An arginine on a helix marked the binding site on hydroxymethylpyrimidine phosphate kinase from Lactobacillales, and acidic, polar and hydrophobic residues of the starting minibinder all gathered around it. The site also included a largely hydrophobic patch, a glycine-rich loop and an available strand edge. All structures and binding effects described here were computed, and none has been tested by experiment.

Target sequence: MRGQVPQTVTIAGSDSGGGAGVQADLKTFQAREVFGTSIFVALTAQNTKGVQQSLPVPRSFIEAQFASLADDFHIHAAKTGMLYDQEHVQTVADCYQKHSFGPLTVDPVMIAKGGHSLLKEEAIQTIKKNFYLKLTY

Starting binder, 67 residues: GPEDRPIYVLTDEDFAEFDPWLARLLREIAGFSEDERSRRLYEAEMRRTIIATSLFIDKMREHRRRN

Co-folded model of the target and the binder:
């Protein structure tokens, strides 16, 4: 255990601007000296002025990303970021129950932009309903 | 043990230093043009993302030390 580089995964959307999303998470993983991997739930065309377009990743492809990581990697912990909408939150929750990657940290600022019906509180409630577990710090 | 797989939901307390800073930032930019406001909001999102992910790494490392 000591001396091994921990493996982590971020489950989030892309940010073409690089300042948030999977891009920011991978940069932070590298700077903090952990081996980072990713599961994309959506792609965004995004810059400092906002999100111009969003392209959600289908459920089956999110499932495939989980399966690929679970088949070959030893992920020690996972973090969620922007999860697009309530259906994608449900997909991630279902996949995590099937392919748990250890402790999960949820950033509850899960905002979908692009005219979809997702509300942040609804996404948080879906995660809480599916992952009601003891929270220890 | 290795089967202990908690879920941590980040709270306002985890972001305590950041939340007061963010509230001040939002008050300061209310008078900016739409473009200037958008850029400052993006900067705030970037900083929050980095903080959240650093907190995640801290929690993961703490969990590994205890288990």
């Amino acid at each position: 255990m000591r001396g091994q580089v921990p493996q982590t995964v971020t489950i989030a959307g892309s940010d073409s601007g690089g300042g948030a999303g999977v891009q920011a998470d991978l940069k932070t993983f590298q700077a903090r000296e952990v081996f980072g991997t990713s599961i994309f739930v959506a792609l965004t065309a995004q810059n400092t002025k906002g999100v111009q377009q969003s392209l959600p990743v289908p459920r089956s492809f999110i499932e495939a990303q989980f399966a690929s990581l679970a088949d070959d990697f030893h992920i020690h912990a996972a973090k969620t970021g922007m999860l697009y909408d309530q259906e994608h939150v449900q997909t991630v929750a279902d996949c995590y129950q099937k392919h748990s990657f250890g402790p999960l940290t949820v950033d509850p600022v899960m905002i979908a932009k692009g005219g979809h019906s997702l509300l942040k509180e609804e996404a948080i409630q879906t995660i809480k309903k599916n992952f009601y577990l003891k929270l220890t710090y | 043990g290795p089967e202990d797989r908690p879920i941590y939901v980040l709270t306002d307390e985890d972001f305590a230093e950041f939340d007061p800073w963010l509230a001040r930032l939002l008050r300061e930019i209310a008078g900016f043009s739409e473009d200037e406001r958008s850029r400052r909001l993006y900067e705030a999102e970037m900083r929050r993302t980095i903080i959240a992910t650093s907190l995640f790494i801290d929690k993961m490392r703490e969990h590994r030390r205890r288990n």

The binder's Pro6, Tyr8 and Leu10 formed backbone hydrogen bonds with target Leu104 and Val106, laying a short strand alongside the target's own. Its second helix ran across the rest of the site, placing Tyr42 at the glycine-rich loop, Phe56 on the patch around target Phe29, and Ile57 and Asp58 against that arginine, Arg32.

The first mutant, F56Y/H63N, ranked worse than the starting design. Binder Tyr56 kept the phenylalanine's packing and added hydrogen bonds to target Thr8 and the backbone of Ala77 and Ala78, while Asn63 gave up the histidine's contact with target Pro103. The new bonds may not have repaid the cost of taking a hydroxyl out of water, but either substitution could have caused the loss.

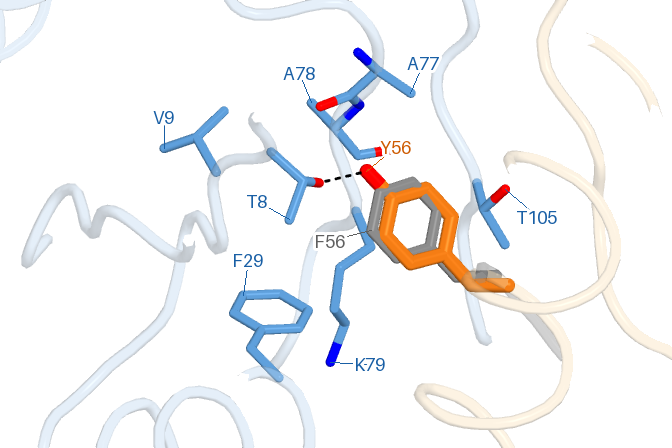
F56Y is shown with the old side chain in gray, the new one in orange, and target residues including Thr8, Phe29, Ala77 and Ala78 in blue. Dashes in these pictures mark polar contacts in a single prediction; the text follows the consensus of the predictions, so the two can differ.

R39H left predicted binding about the same and was not kept. On the second helix, binder Arg39 had hydrogen-bonded to target Thr48 while lying near the like charge of Lys49. Histidine simply rested against Thr48, so losing a bond and easing a repulsion may have offset each other.

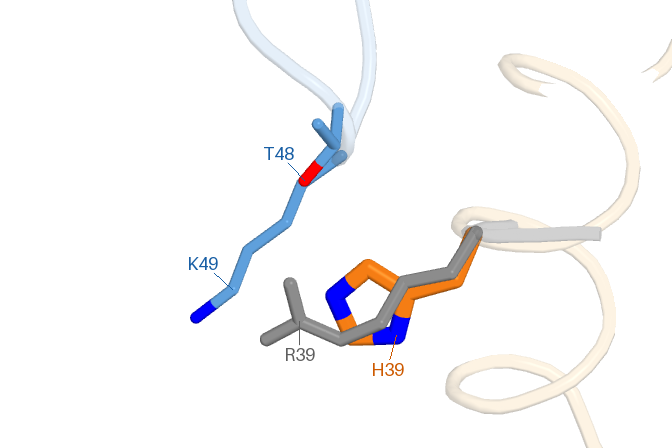
R39H is shown beside target Thr48 and Lys49.

I57D/R61Q was predicted to diminish binding greatly. Binder Ile57 had lain against target Phe29, Arg32 and Val34, and binder Arg61 had hydrogen-bonded to the backbone of Arg32. The mutant could not be placed reliably, so its contacts were unknown. A carboxylate on that largely nonpolar surface was a plausible cause, although the two substitutions were not separated.

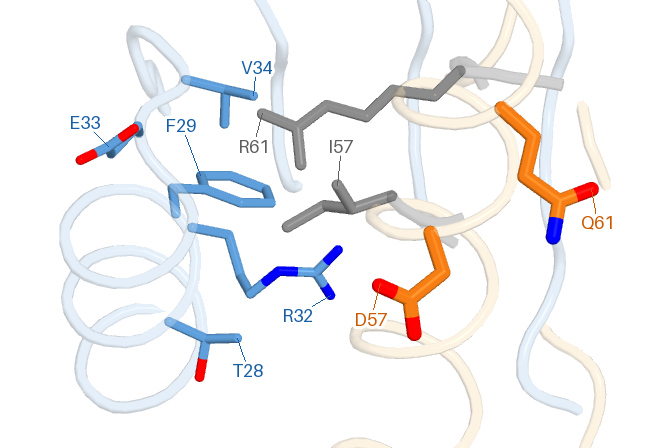
I57D/R61Q is laid onto the earlier design's pose, near target Phe29, Arg32, Glu33 and Val34.

With L10V/S54E, the ranking hardly moved, and the starting design remained the running best. Binder Val10, just past the strand, retained the backbone bond to target Val106 and the contact with Asp107 but no longer reached Thr105. Binder Glu54 replaced a hydrogen bond to target Arg32 with a salt bridge and also touched Thr28. The changes may have cancelled, or both may have mattered little.

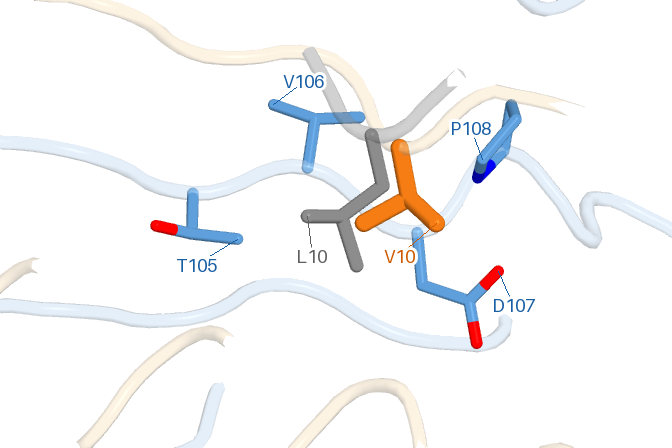
L10V is shown along the target stretch from Thr105 to Pro108.

R64M brought no clear predicted gain or loss and was set aside. Near the end of the binder's second helix, methionine lay against target Pro6 and His76 as arginine had, but without the hydrogen bond to His76. That bond therefore seemed dispensable.

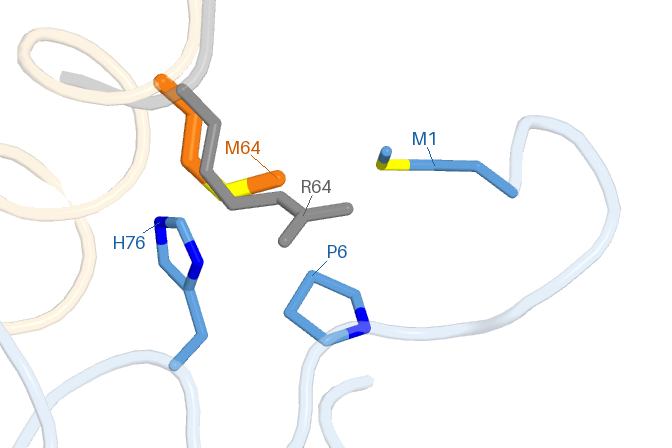
R64M is shown with target Met1, Pro6 and His76.

M46E/T49Q was predicted to stabilize the complex and became the running best. In the middle of the helix, binder Thr49 had touched only target Ala20. The longer glutamine kept that contact and hydrogen-bonded to target Asp25 and the backbone of Gly21, as suits an amide that can both donate and accept. Binder Glu46 only grazed target Gly19, where methionine had packed, and binder Tyr42 lost its bond to target Asp15 in this model. The glutamine's bonds offered a likely explanation, but neither substitution was tested alone.

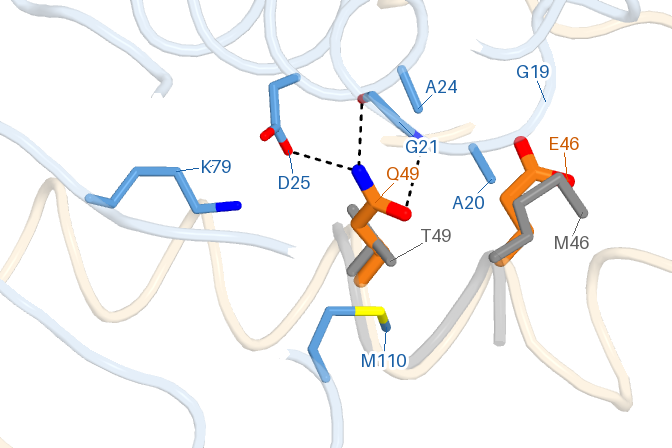
M46E/T49Q is shown among target Gly19, Ala20, Gly21, Asp25 and Lys79.

F56V produced a large predicted loss. The binder's phenyl ring had spanned target Thr8, Phe29, Ala77, Ala78, Lys79 and Thr105, whereas valine reached only Lys79 and Thr105. Since both side chains are hydrophobic, this single substitution suggested that the patch also needed the ring's size and shape.

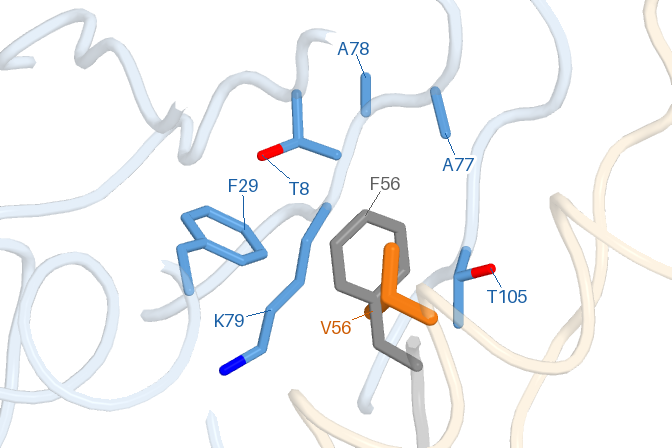
F56V is shown with target Thr8, Phe29, Ala77, Ala78, Lys79 and Thr105.

Y8K ranked better and was carried forward. On the binder's strand, lysine preserved the backbone bonds to target Leu104 and Val106 while shedding the tyrosine's contacts with Pro103 and Thr105. Its neighbors gained packing, binder Ile7 with target Leu104 and binder Val9 with target Val106, although a few contacts elsewhere disappeared. Lysine formed no salt bridge, so the benefit may have come from the strand settling differently without the bulky ring.

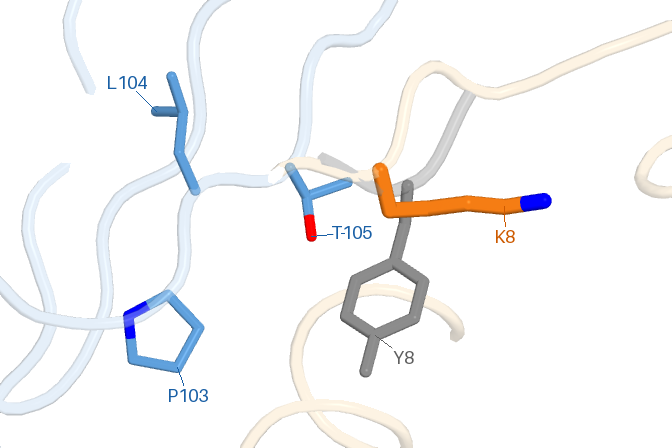
Y8K is shown next to target Pro103, Leu104 and Thr105.

S38I/H63R was predicted to destabilize the complex severely. At opposite ends of the binder's second helix, Ser38 had touched target Lys49 and His63 had touched target Pro103. No dependable binding arrangement emerged for the mutant, leaving it unclear whether the branched isoleucine, the long charged arginine or both were responsible.

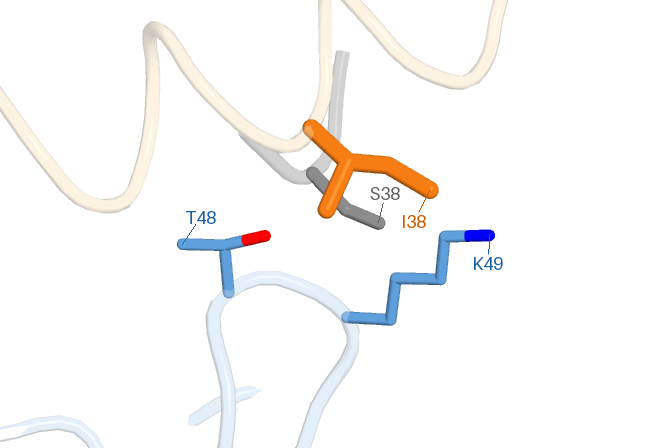
S38I is shown near target Thr48 and Lys49.

M60N ranked far worse than the running best. Binder Met60, one helical turn beyond Phe56, had nestled against target Pro6 and Ala77. Asparagine is shorter and polar, and probably could not cover that nonpolar surface, though the mutant's placement was too uncertain to show this directly.

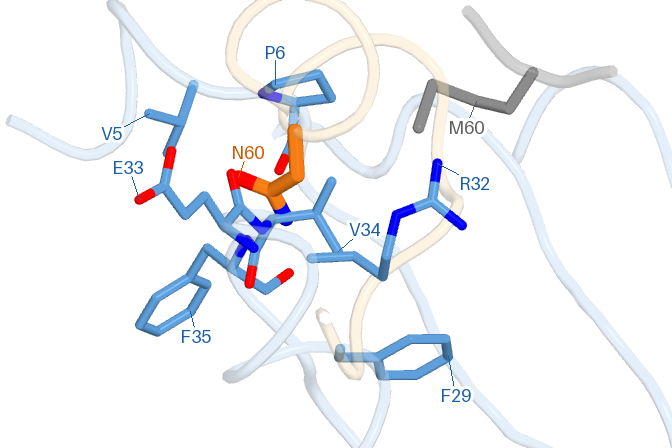
M60N is laid onto the earlier design's pose, with target residues including Pro6, Phe29 and Val34.

For Y42W/I57T, the predicted loss was large. Binder Tyr42 had hydrogen-bonded to target Asp15 and the backbone of Gly17 and Gly19. Tryptophan lost those bonds, making one to the backbone of target Asn47 instead. Binder Thr57 gained a hydrogen bond to target Arg32 but lost the isoleucine's contact with Val34. Either the poorer fit to the loop or the reduced hydrophobic cover could have accounted for the result.

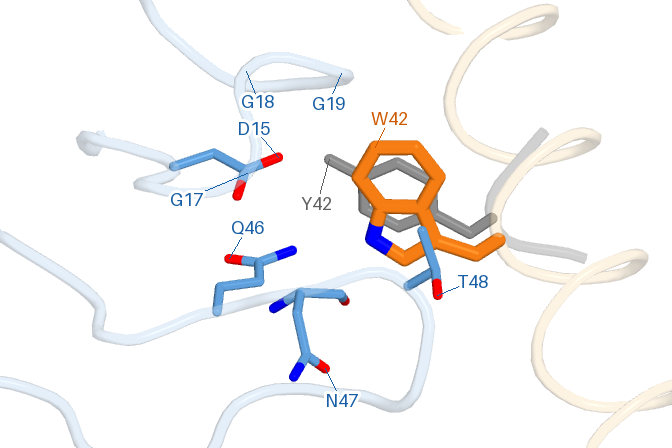
Y42W is shown with target Asp15, Gly17, Gly18, Gly19, Asn47 and Thr48.

R5K/F56H was predicted to diminish binding sharply. Binder Arg5, in the loop before the strand, had touched target Gly102 and bonded to the backbone of Tyr96, while binder Phe56 had covered the patch at target Phe29. The mutant's model was too uncertain to read contacts from. A smaller, more polar ring at position 56 was a reasonable suspect given F56V, but R5K may have contributed.

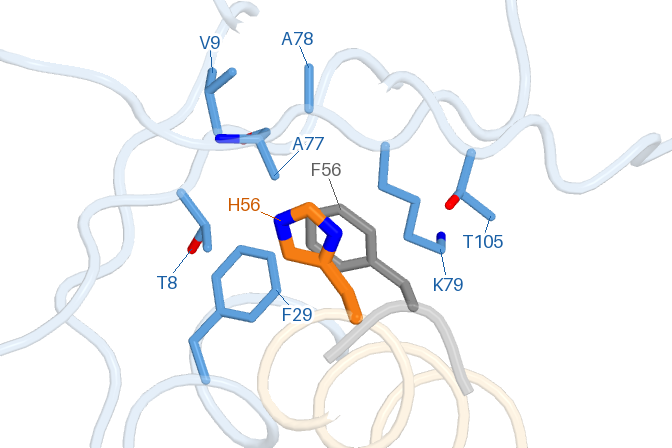
F56H is laid onto the earlier design's pose, among target Thr8, Phe29, Ala77, Lys79 and Thr105.

K59L was predicted to boost binding, and this mutant became the running best. Lys59, on the binder's second helix, had made no lasting contact with the target, and leucine only brushed target Thr105. The contacts did not explain the gain. Leucine may have supported the helix or the binder's own packing beside the interface.

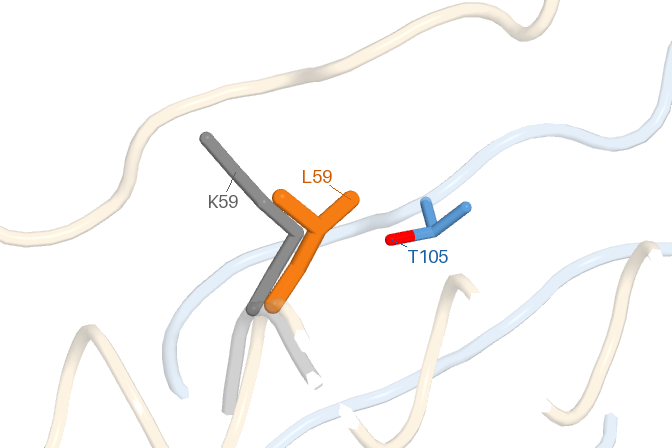
K59L is shown beside target Thr105.

R39E ranked far worse. Binder Arg39 had rested against target Thr48, which glutamate scarcely reached. Although target Lys49 was nearby, glutamate formed no salt bridge with it, and the existing bridge from binder Asp35 disappeared, as did the packing of binder Tyr42 against target Asp15. Because histidine had been tolerated earlier, added negative charge near Asp35 seemed a likelier cause than removal of the arginine.

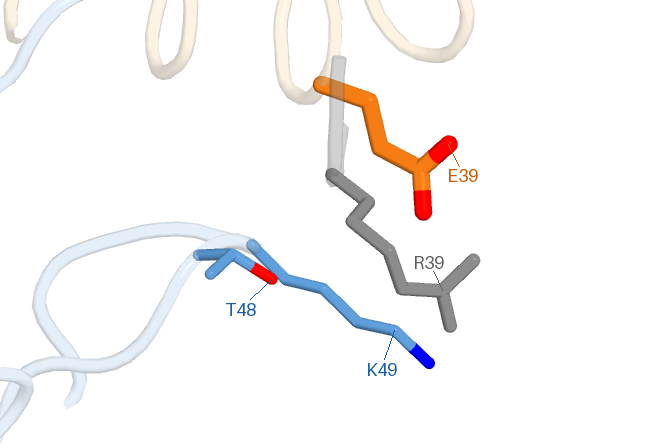
R39E is shown with target Thr48 and Lys49.

E46R was predicted to destabilize the complex markedly. Both side chains touched target Gly19, so the visible differences lay elsewhere. Binder Tyr42 lost its packing against target Asp15 and its bond to the backbone of Gly17, and binder Asp35 lost its salt bridge to target Lys49. The long, positive side chain may have shifted this end of the helix against the target's loops.

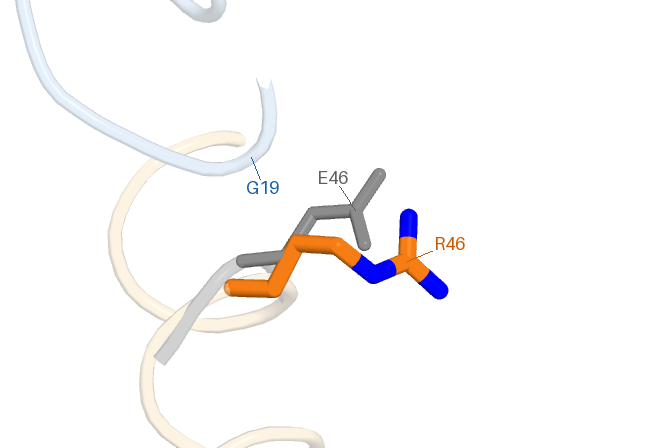
E46R is shown next to target Gly19.

Q49D/R61N led to a large predicted loss. Binder Asp49 gained a salt bridge to target Lys79, but it forfeited the glutamine's hydrogen bonds and sat close to the negative charges of target Asp25 and Asp107. Binder Asn61 lost the arginine's bond to the backbone of target Arg32. Repulsion at position 49 plausibly outweighed the new bridge, though the share due to R61N was unknown.

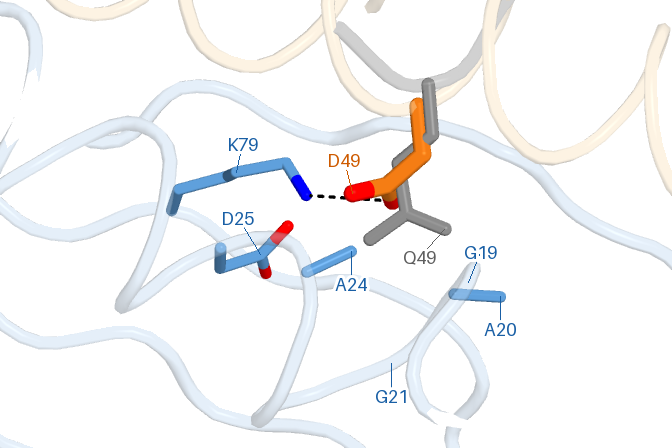
Q49D is shown among target Ala20, Gly21, Asp25 and Lys79.

F56N ranked far worse than the running best. The binder lost the ring that had reached from target Phe29 to Thr105, and no trustworthy complex was obtained. A small polar amide presumably supplied neither the bulk nor the nonpolar surface that suited this patch.

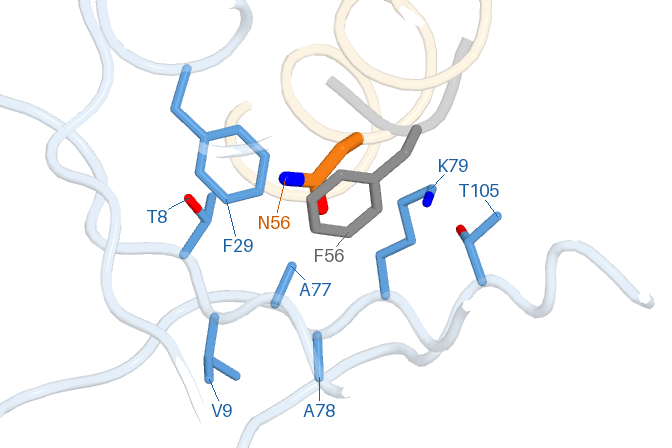
F56N is laid onto the earlier design's pose, near target Thr8, Phe29, Ala78, Lys79 and Thr105.

V9M made little difference to predicted binding and was not adopted. On the binder's strand, methionine retained the valine's contacts with target Val106, Pro108 and Lys128 and extended to Ile127 and Tyr132. The extra packing may have been offset by methionine's greater flexibility and weaker preference for strands.

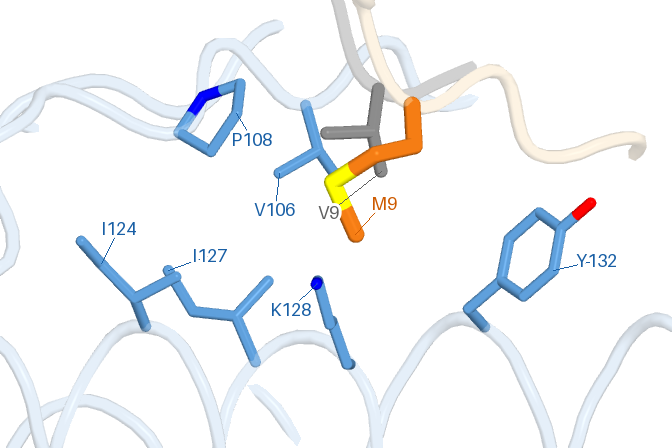
V9M is shown with target Val106, Pro108, Ile127, Lys128 and Tyr132.

The best design overall carried Y8K/M46E/T49Q/K59L. It ranked far better than the starting design, and its interface was modelled with confidence.

Final sequence: GPEDRPIKVLTDEDFAEFDPWLARLLREIAGFSEDERSRRLYEAEERRQIIATSLFIDLMREHRRRN

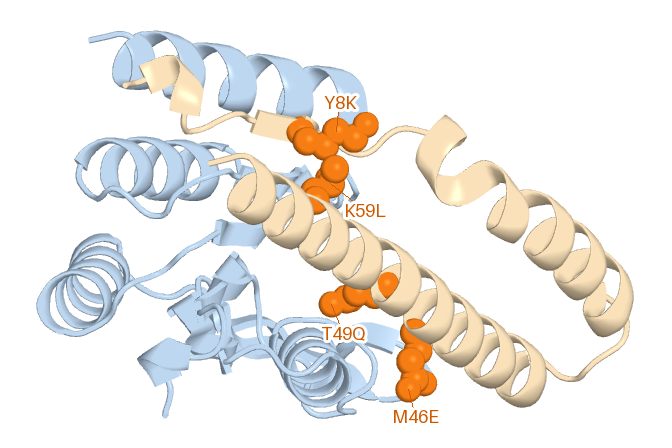
The whole final complex is shown with the target in pale blue, the binder in pale orange, and the side chains of Y8K/M46E/T49Q/K59L as orange spheres.

Taken together, the predictions favored a binder that paired a short strand with target Leu104 and Val106 and laid a helix across the neighboring surface. Along the strand, backbone pairing persisted through side-chain changes, with lysine preferred to tyrosine at binder position 8 and no advantage to enlarging Val9. On the helix, the favored hydrophobic group was Phe56, Ile57 and Met60, facing target Phe29, Val34, Ala77 and Pro6, with Leu59 alongside. Single substitutions supported a phenyl ring at 56, a long nonpolar side chain at 60 and leucine over lysine at 59, whereas the case for Ile57 rested on double mutants.

Toward the glycine-rich loop, the predictions favored neutral hydrogen-bonding side chains, with binder Tyr42 reaching target Asp15 and the loop backbone, and binder Gln49, introduced together with Glu46, reaching target Gly21 and Asp25. They argued directly against small or polar replacements for binder Phe56, asparagine at 60, glutamate at 39 and arginine at 46. With less certainty, since other substitutions came along, they also disfavored aspartate at 49 or 57, tryptophan at 42, and replacement of Arg61 or His63.